The target is a bacterial pyridoxamine 5'-phosphate oxidase.

Target sequence: MIKDKHMPALQGMFPSWITSCSSDGEPNTTVISQIWYVDENHVALSFQFFNKTKKNISENPYAYATISDPSTLKQYNLELKFDHEETEGELFDEMDMKLQAIASMTGMTGIFKLRAADVYKVISISE

Starting minibinder sequence: SYREEIKDLLKEMIEEAKKYGNKKMVKLLKEALDIVENSQSDYGEYLIAEFYVFRDLIYEILENQ

Backbone model:
């Protein structure tokens, strides 16, 4: 599913956004940090605090994300389905380490806490 | 608020992209600003930190185009 051409949009610091819906069909679109590559069929989002997106996904596991290649500005649309949460392990540790590095770069060390790596299955990718 | 600070950073980035004449980046940044303005989500402190890093990336891209 995920190909080499998509990787710059998953490894960069360019903002992404995600659309989720409640069980009643109320949509919410928001800007998020980068979406993490997990494997060819999965990505992860950071969960740091409960918000509308987290609530919507708990009611309806489907989401749609837009990611952008920072060098070409090409955008991709991902159809996603929430799969599972990881609160420890290699993926969680790597994501937490990068979050802490960003906090250190910006003088905000010690106040961020990664609660989970929220893993999503990539159902489709379009342009 | 964090929402307002993110909006200010996006506006700053939009003005810089306009200065360099990068119309595609202006369009993309305006789309992000519209999403932030209309979102029902709360924004945390770490997203602000990521936006400062993102601003530095945008400035680098514009300077090297």
């Amino acid at each position: 599913m995920i190909k080499d051409k998509h990787m710059p949009a998953l490894q960069g610091m360019f903002p992404s956004w995600i659309t989720s819906c409640s069980s009643d069909g109320e949509p919410n679109t928001t800007v998020i940090s980068q979406i993490w590559y997990v494997d060819e069929n999965h990505v992860a989002l950071s969960f740091q605090f409960f918000n509308k997106t987290k609530k919507n996904i708990s009611e309806n596991p489907y989401a749609y994300a837009t990611i952008s290649d920072p060098s070409t500005l090409k955008q991709y649309n991902l159809e996603l389905k929430f799969d599972h949460e990881e609160t420890e392990g290699e993926l969680f540790d790597e994501m937490d380490m990068k979050l802490q590095a960003i906090a250190s770069m910006t003088g905000m060390t010690g106040i961020f806490k990664l609660r989970a790596a929220d893993v999503y299955k990539v159902i489709s990718i379009s342009e | 608020s964090y929402r307002e600070e993110i909006k200010d950073l996006l506006k700053e980035m939009i003005e810089e992209a306009k200065k360099y004449g990068n119309k595609k980046m202006v369009k993309l940044l305006k789309e992000a600003l519209d999403i932030v303005e209309n979102s029902q989500s709360d924004y945390g402190e770490y997203l602000i930190a990521e936006f400062y890093v993102f601003r530095d990336l945008i400035y680098e891209i514009l300077e090297n185009q």

Every structure and binding outcome here is computed rather than measured.

## Mutant 1: p.Ser41Asp

Q: What happens to binding when the binder carries p.Ser41Asp?

A: Predicted binding improves greatly, and this mutant becomes the baseline. In the binder's loop, serine hydrogen-bonds only to target Asn28. Aspartate keeps that bond and adds others to the target's Thr53 side chain and the backbone of Asn51, Lys52 and Thr53. Backbone NH groups suit a carboxylate, which probably explains the gain.

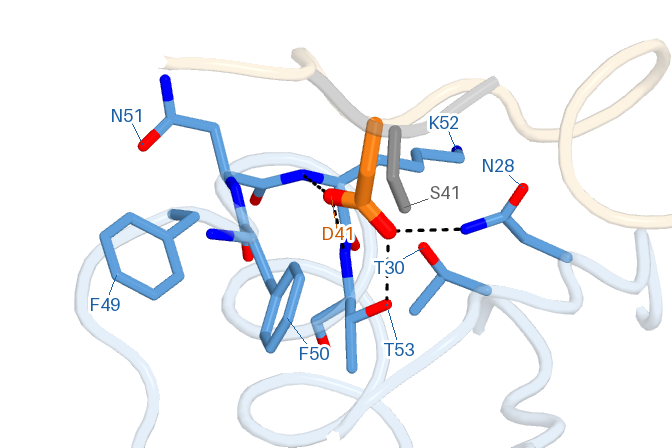
Binder p.Ser41Asp, with the old side chain gray, the new one orange, and target residues including Asn28, Asn51, Lys52 and Thr53 blue. Each close-up shows one of several predicted models, with close polar atoms joined by dashes; the description keeps to bonds found in a majority of the models.

## Mutant 2: p.Glu50Phe

Q: Is p.Glu50Phe likely to make the binder stickier?

A: Yes, it is predicted to be stickier, and the replacement joins the baseline. On binder helix 3, glutamate hydrogen-bonds to target Ser33 and touches Ile102. Phenylalanine instead lies against target Met13, Phe14, Pro15, Ser33 and Gln34, a partly greasy patch that seems to prefer a ring to a charge.

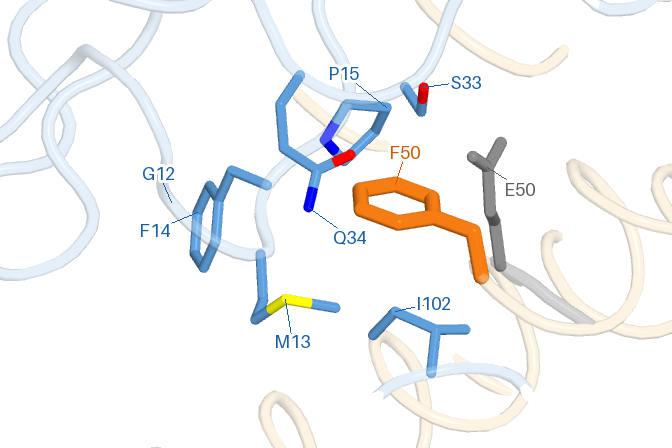
Binder p.Glu50Phe with target Met13, Phe14, Pro15, Ser33 and Gln34.

## Mutant 3: p.Lys24Phe

Q: Does the p.Lys24Phe mutant outperform the baseline?

A: No, it is predicted to bind far worse, so the baseline stands. Lysine on binder helix 2 rests against target Leu73. With phenylalanine, the binder cannot be placed reliably, leaving no new contacts to explain the drop.

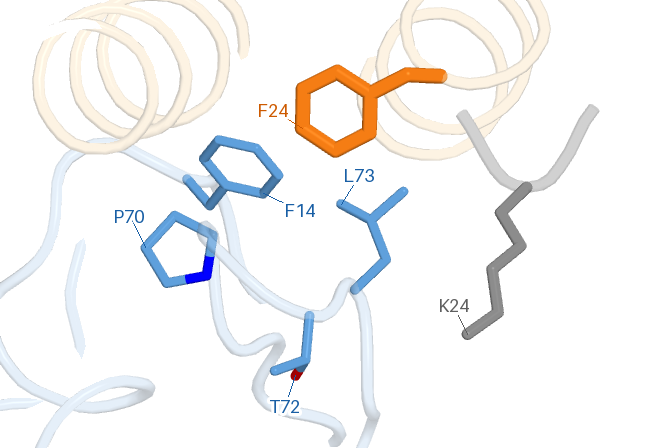
Binder p.Lys24Phe laid onto the earlier pose, with target Phe14, Pro70, Thr72 and Leu73.

## Mutant 4: p.Glu31Gln

Q: Should the p.Glu31Gln mutant bind worse than the baseline?

A: No, predicted binding is about the same, and the baseline stays. Glutamate on binder helix 2 only grazes target Trp17 and Gln75. Glutamine settles against Trp17, but binder Leu57 and Ile61 lose touch with target Phe14, perhaps cancelling any benefit.

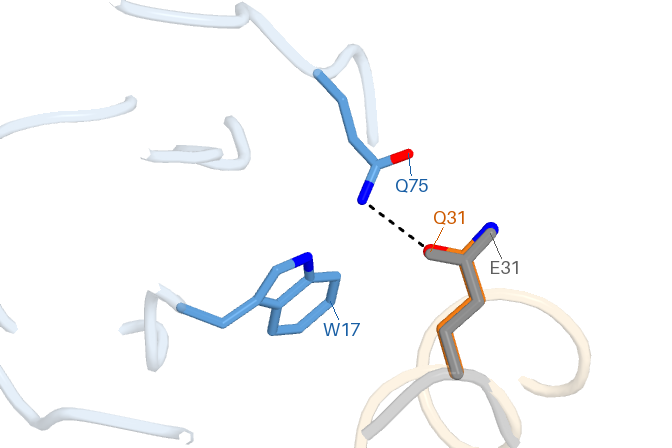
Binder p.Glu31Gln with target Trp17 and Gln75.

## Mutant 5: p.Ser39Asp and p.Phe50Tyr

Q: Does binding survive p.Ser39Asp and p.Phe50Tyr intact?

A: No, modelled binding weakens sharply, and the pair is dropped. In the binder's loop, aspartate keeps serine's hydrogen bond to target Thr30 but loses the one to the Thr29 backbone. Tyrosine bonds to the backbone of target Met13 and Phe14 while giving up packing against Phe14, Pro15 and Gln34. This mutant alone cannot separate the two effects.

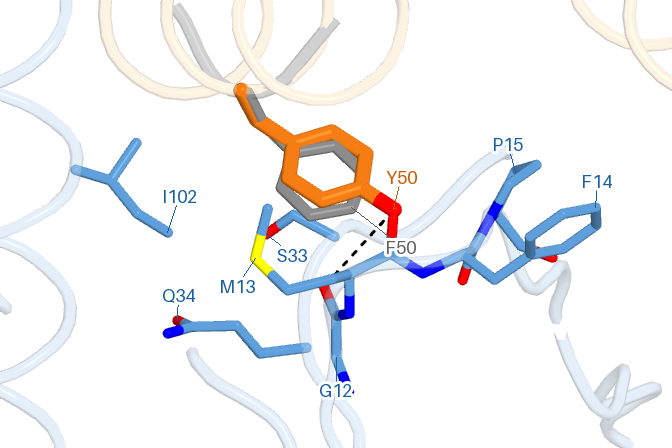
Binder p.Phe50Tyr in the double mutant, with target Met13, Phe14, Pro15 and Ser33.

## Mutant 6: p.Phe50Tyr

Q: What happens to binding with p.Phe50Tyr alone?

A: It is predicted to stay level, and the baseline keeps phenylalanine. Tyrosine preserves most of the ring's contacts, touching target Met13, Pro15, Ser33 and Gln34. The previous loss therefore seems to come from binder Asp39, alone or in combination with the tyrosine.

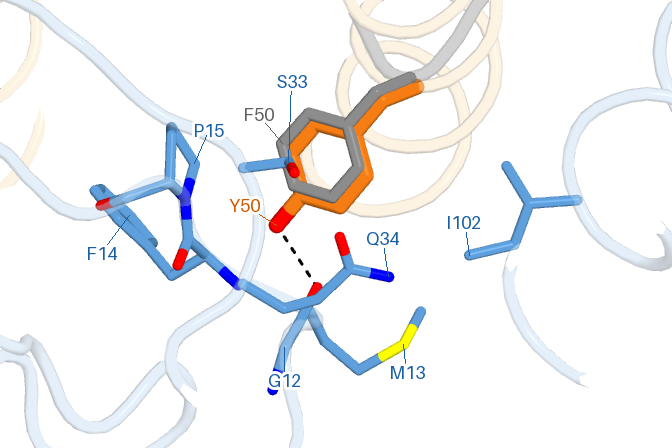
Binder p.Phe50Tyr with target Met13, Pro15, Ser33 and Gln34.

## Mutant 7: p.Ile35Thr and p.Glu45Gln

Q: Are p.Ile35Thr and p.Glu45Gln likely to make the binder stickier?

A: No, it is predicted to be far less sticky, and neither is kept. In the baseline, Ile35 on binder helix 2 nestles against target Trp17, Thr29, Thr30 and Val31, while Glu45 on helix 3 touches target Ile111 and Phe112. The mutant yields no trustworthy complex. Smaller, polar threonine may fill isoleucine's place poorly, but either replacement could be responsible.

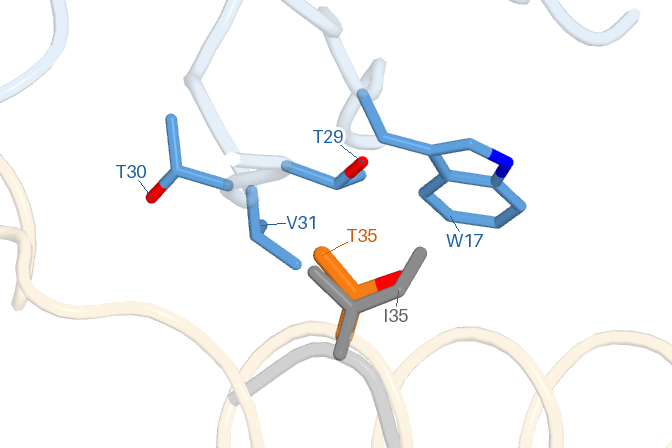
Binder p.Ile35Thr laid onto the earlier pose, with target Trp17, Thr29, Thr30 and Val31.

## Mutant 8: p.Ile35Trp

Q: Is it fair to say that p.Ile35Trp outperforms the baseline?

A: No, its computed binding is far worse, and isoleucine stays. How this mutant sits on the target is uncertain. Tryptophan is plausibly too bulky for the space isoleucine fills beside target Trp17 and Val31, suggesting that fit matters as well as greasiness.

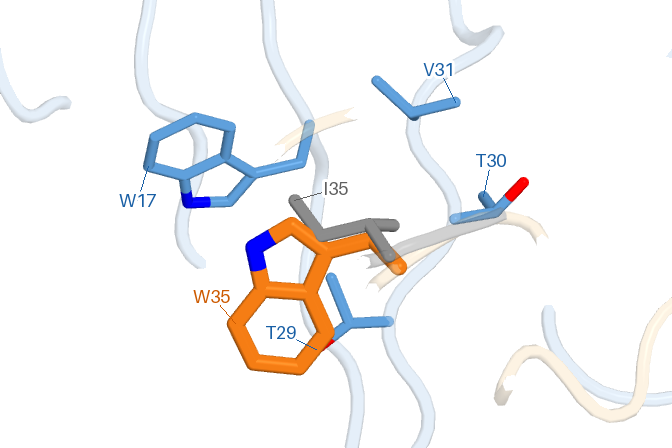
Binder p.Ile35Trp with target Trp17, Thr29, Thr30 and Val31.

## Mutant 9: p.Phe51Val

Q: Should we expect p.Phe51Val to bind worse than the baseline?

A: Yes, the prediction is worse, so it is set aside. Phenylalanine on binder helix 3 reaches target Pro15 and Val31, whereas valine makes no lasting contact. It is probably too short to cover that nonpolar surface.

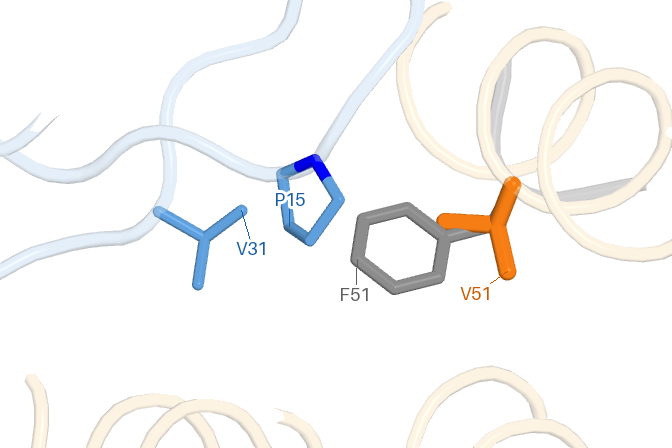
Binder p.Phe51Val with target Pro15 and Val31.

## Mutant 10: p.Tyr46Phe and p.Phe50Gln

Q: Does binding come through p.Tyr46Phe and p.Phe50Gln intact?

A: No, it is predicted to weaken, and the baseline holds. On binder helix 3, Phe46 retains tyrosine's packing but lacks the hydroxyl that bonds to target Gln34. Binder Gln50 bonds to the target's Ser33 backbone but gives up the ring's contacts with Met13, Phe14, Pro15 and Gln34. Either loss could matter.

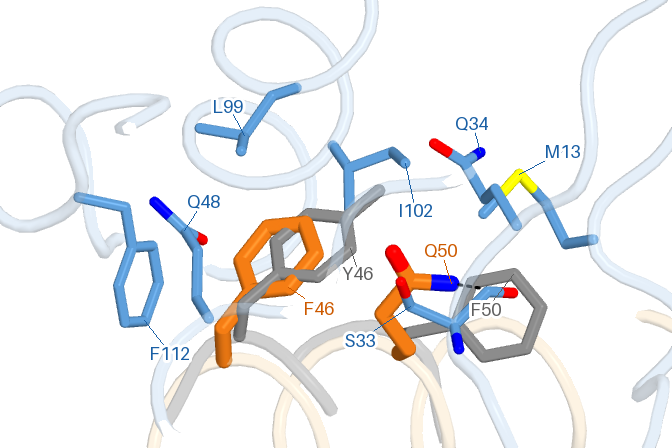
Binder p.Tyr46Phe and p.Phe50Gln with target Met13, Ser33, Gln34, Leu99, Ile102 and Phe112.

## Mutant 11: p.Ala32Leu

Q: How does binding respond to p.Ala32Leu?

A: Predicted binding improves, making this mutant the baseline. Alanine on binder helix 2 touches only target Trp17, while leucine also reaches Pro15 and Val31, apparently filling spare hydrophobic space. Binder Tyr43 gains a hydrogen bond to the target's Val31 backbone too.

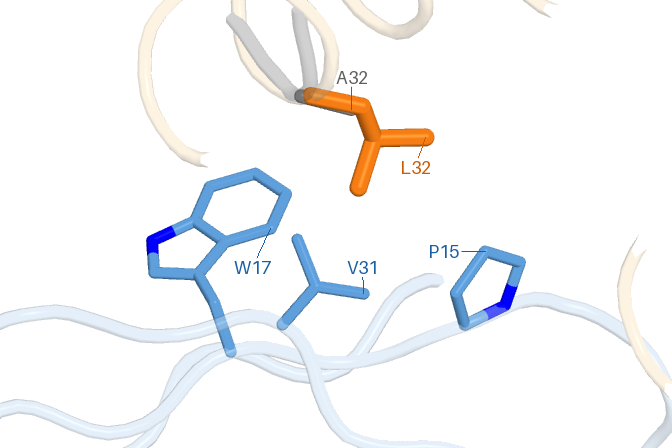
Binder p.Ala32Leu with target Pro15, Trp17 and Val31.

## Mutant 12: p.Glu31Gln and p.Ser39Thr

Q: Is the binder likely to be stickier with p.Glu31Gln and p.Ser39Thr?

A: Yes, it is modelled as stickier, and both enter the baseline. Glutamine keeps the contact with target Trp17 and adds a hydrogen bond to Gln75. Threonine, like serine, bonds to the target's Thr29 backbone and leans on Thr30, though the hydrogen bond to Thr30 goes. Glutamine alone makes little difference on an earlier baseline, but neither replacement is isolated on this one, so the credit goes to the pair.

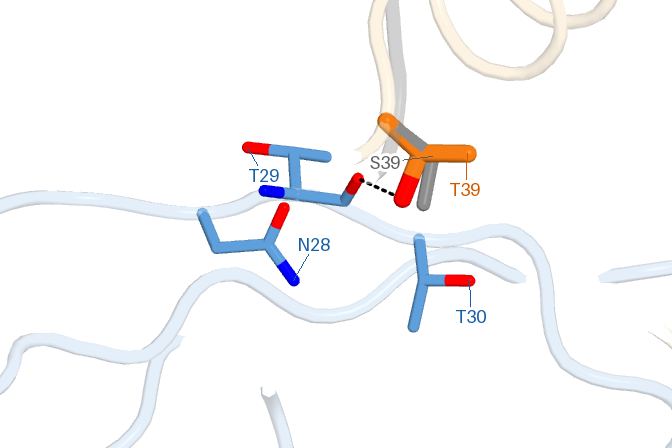
Binder p.Ser39Thr with target Asn28, Thr29 and Thr30.

## Mutant 13: p.Glu45Arg and p.Leu57Thr

Q: Does a mutant with p.Glu45Arg and p.Leu57Thr outperform the baseline?

A: No, predicted binding is on par, and neither is adopted. Both sit on binder helix 3. Arginine touches target Phe112 as glutamate does, despite the opposite charge. Leucine rests on target Phe14, whereas threonine only brushes it and Met13. Both positions may be tolerant, or the effects may cancel.

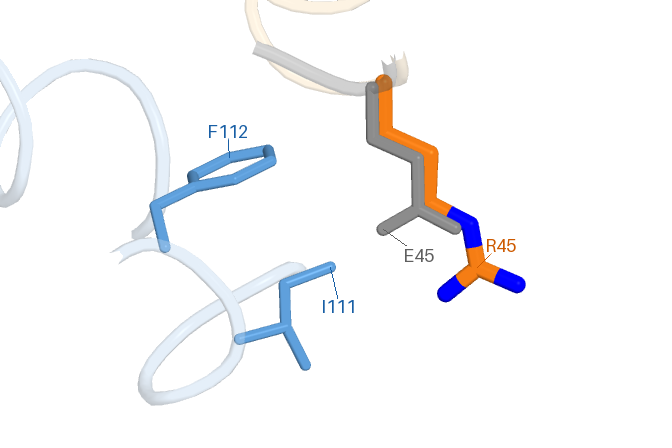
Binder p.Glu45Arg with target Ile111 and Phe112.

## Mutant 14: p.Tyr43Glu

Q: Should the p.Tyr43Glu mutant bind less well than the baseline?

A: Yes, it is expected to bind worse, so tyrosine remains. From the binder's loop, tyrosine hydrogen-bonds to target Thr30 and the Val31 backbone, and lies against Val31. Glutamate merely skims Thr30, probably lacking the reach and flat surface to do the same job.

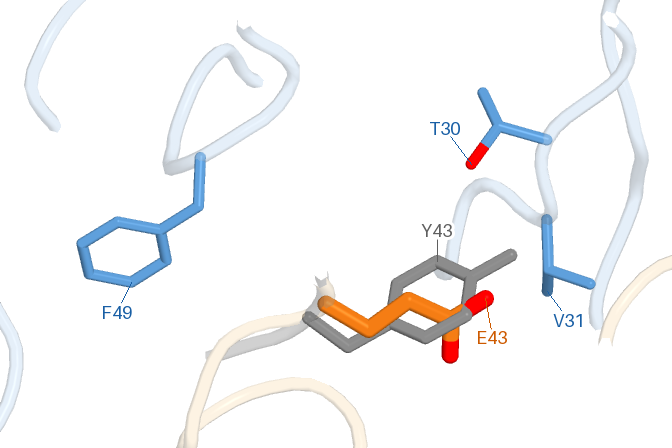
Binder p.Tyr43Glu with target Thr30, Val31 and Phe49.

## Mutant 15: p.Thr39Glu

Q: Does binding survive p.Thr39Glu intact?

A: No, computed binding weakens, and the baseline keeps threonine. Glutamate hydrogen-bonds to target Thr30 but loses the bond to the Thr29 backbone, and binder Gln40's backbone lets go of target Asn28. Both acids tried at this loop position forfeit the Thr29 bond, suggesting that a small hydroxyl side chain fits better.

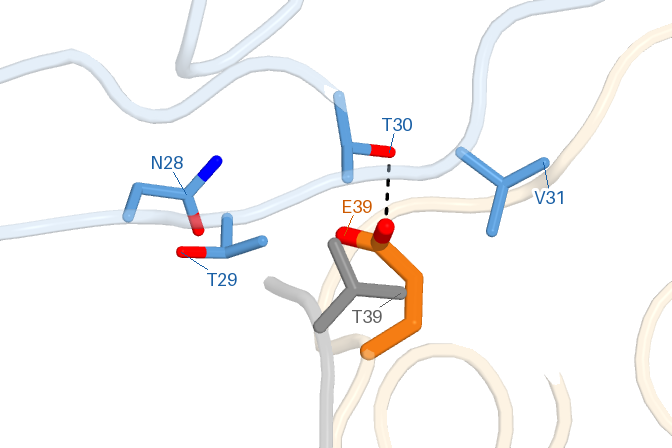
Binder p.Thr39Glu with target Asn28, Thr29, Thr30 and Val31.

## Mutant 16: p.Lys24Arg and p.Tyr43Ser

Q: What happens when the binder carries p.Lys24Arg and p.Tyr43Ser?

A: Predicted binding deteriorates greatly, and the baseline is unchanged. Arginine loses lysine's contact with target Leu73. Serine loses tyrosine's bonds to target Thr30 and Val31, and only grazes Phe49. The whole binder shifts, and its Tyr46 parts from target Ser33 and Gln34. Each replacement's share of the loss is unknown.

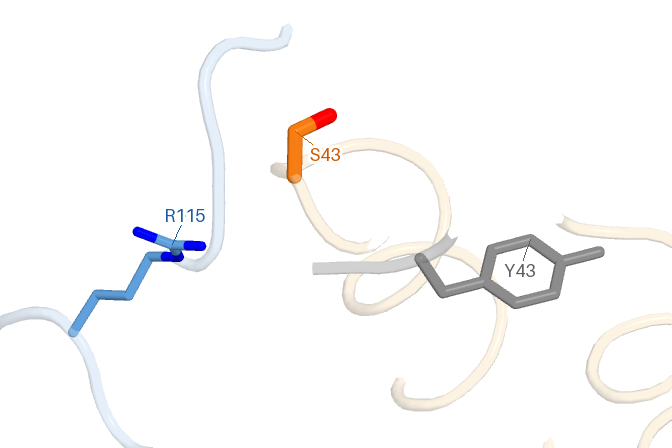
Binder p.Tyr43Ser, with the old binder laid onto the new pose and target Arg115 drawn.

## What this target wants

The best design is mutant 12, which is predicted to bind far better than the start. It carries p.Glu31Gln, p.Ala32Leu, p.Ser39Thr, p.Ser41Asp and p.Glu50Phe.

Final sequence: SYREEIKDLLKEMIEEAKKYGNKKMVKLLKQLLDIVENTQDDYGEYLIAFFYVFRDLIYEILENQ

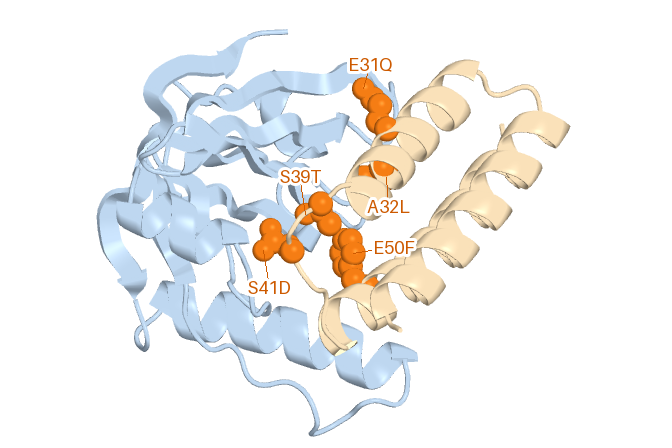
The final complex, with the target pale blue, the binder pale orange and side chains that differ from the start as orange spheres.

In the binder's loop, the predictions favor side chains that hydrogen-bond to the target's backbone. Aspartate at 41 brings the largest gain, alongside a small hydroxyl residue at 39 and tyrosine at 43.

On the binder's helices, they favor well-fitted hydrophobic residues: Leu32 and Ile35 against target Trp17 and Val31, phenylalanine or tyrosine at 50 against target Met13 and Pro15, and Phe51 against target Pro15 and Val31. Binder Gln31 and Tyr46 add hydrogen bonds, though their support comes from paired replacements.

The predictions argue against acids at binder positions 39 and 43, tryptophan at 35, valine at 51 and phenylalanine at 24. Less directly, they also discourage threonine at 35, serine at 43 and glutamine at 50.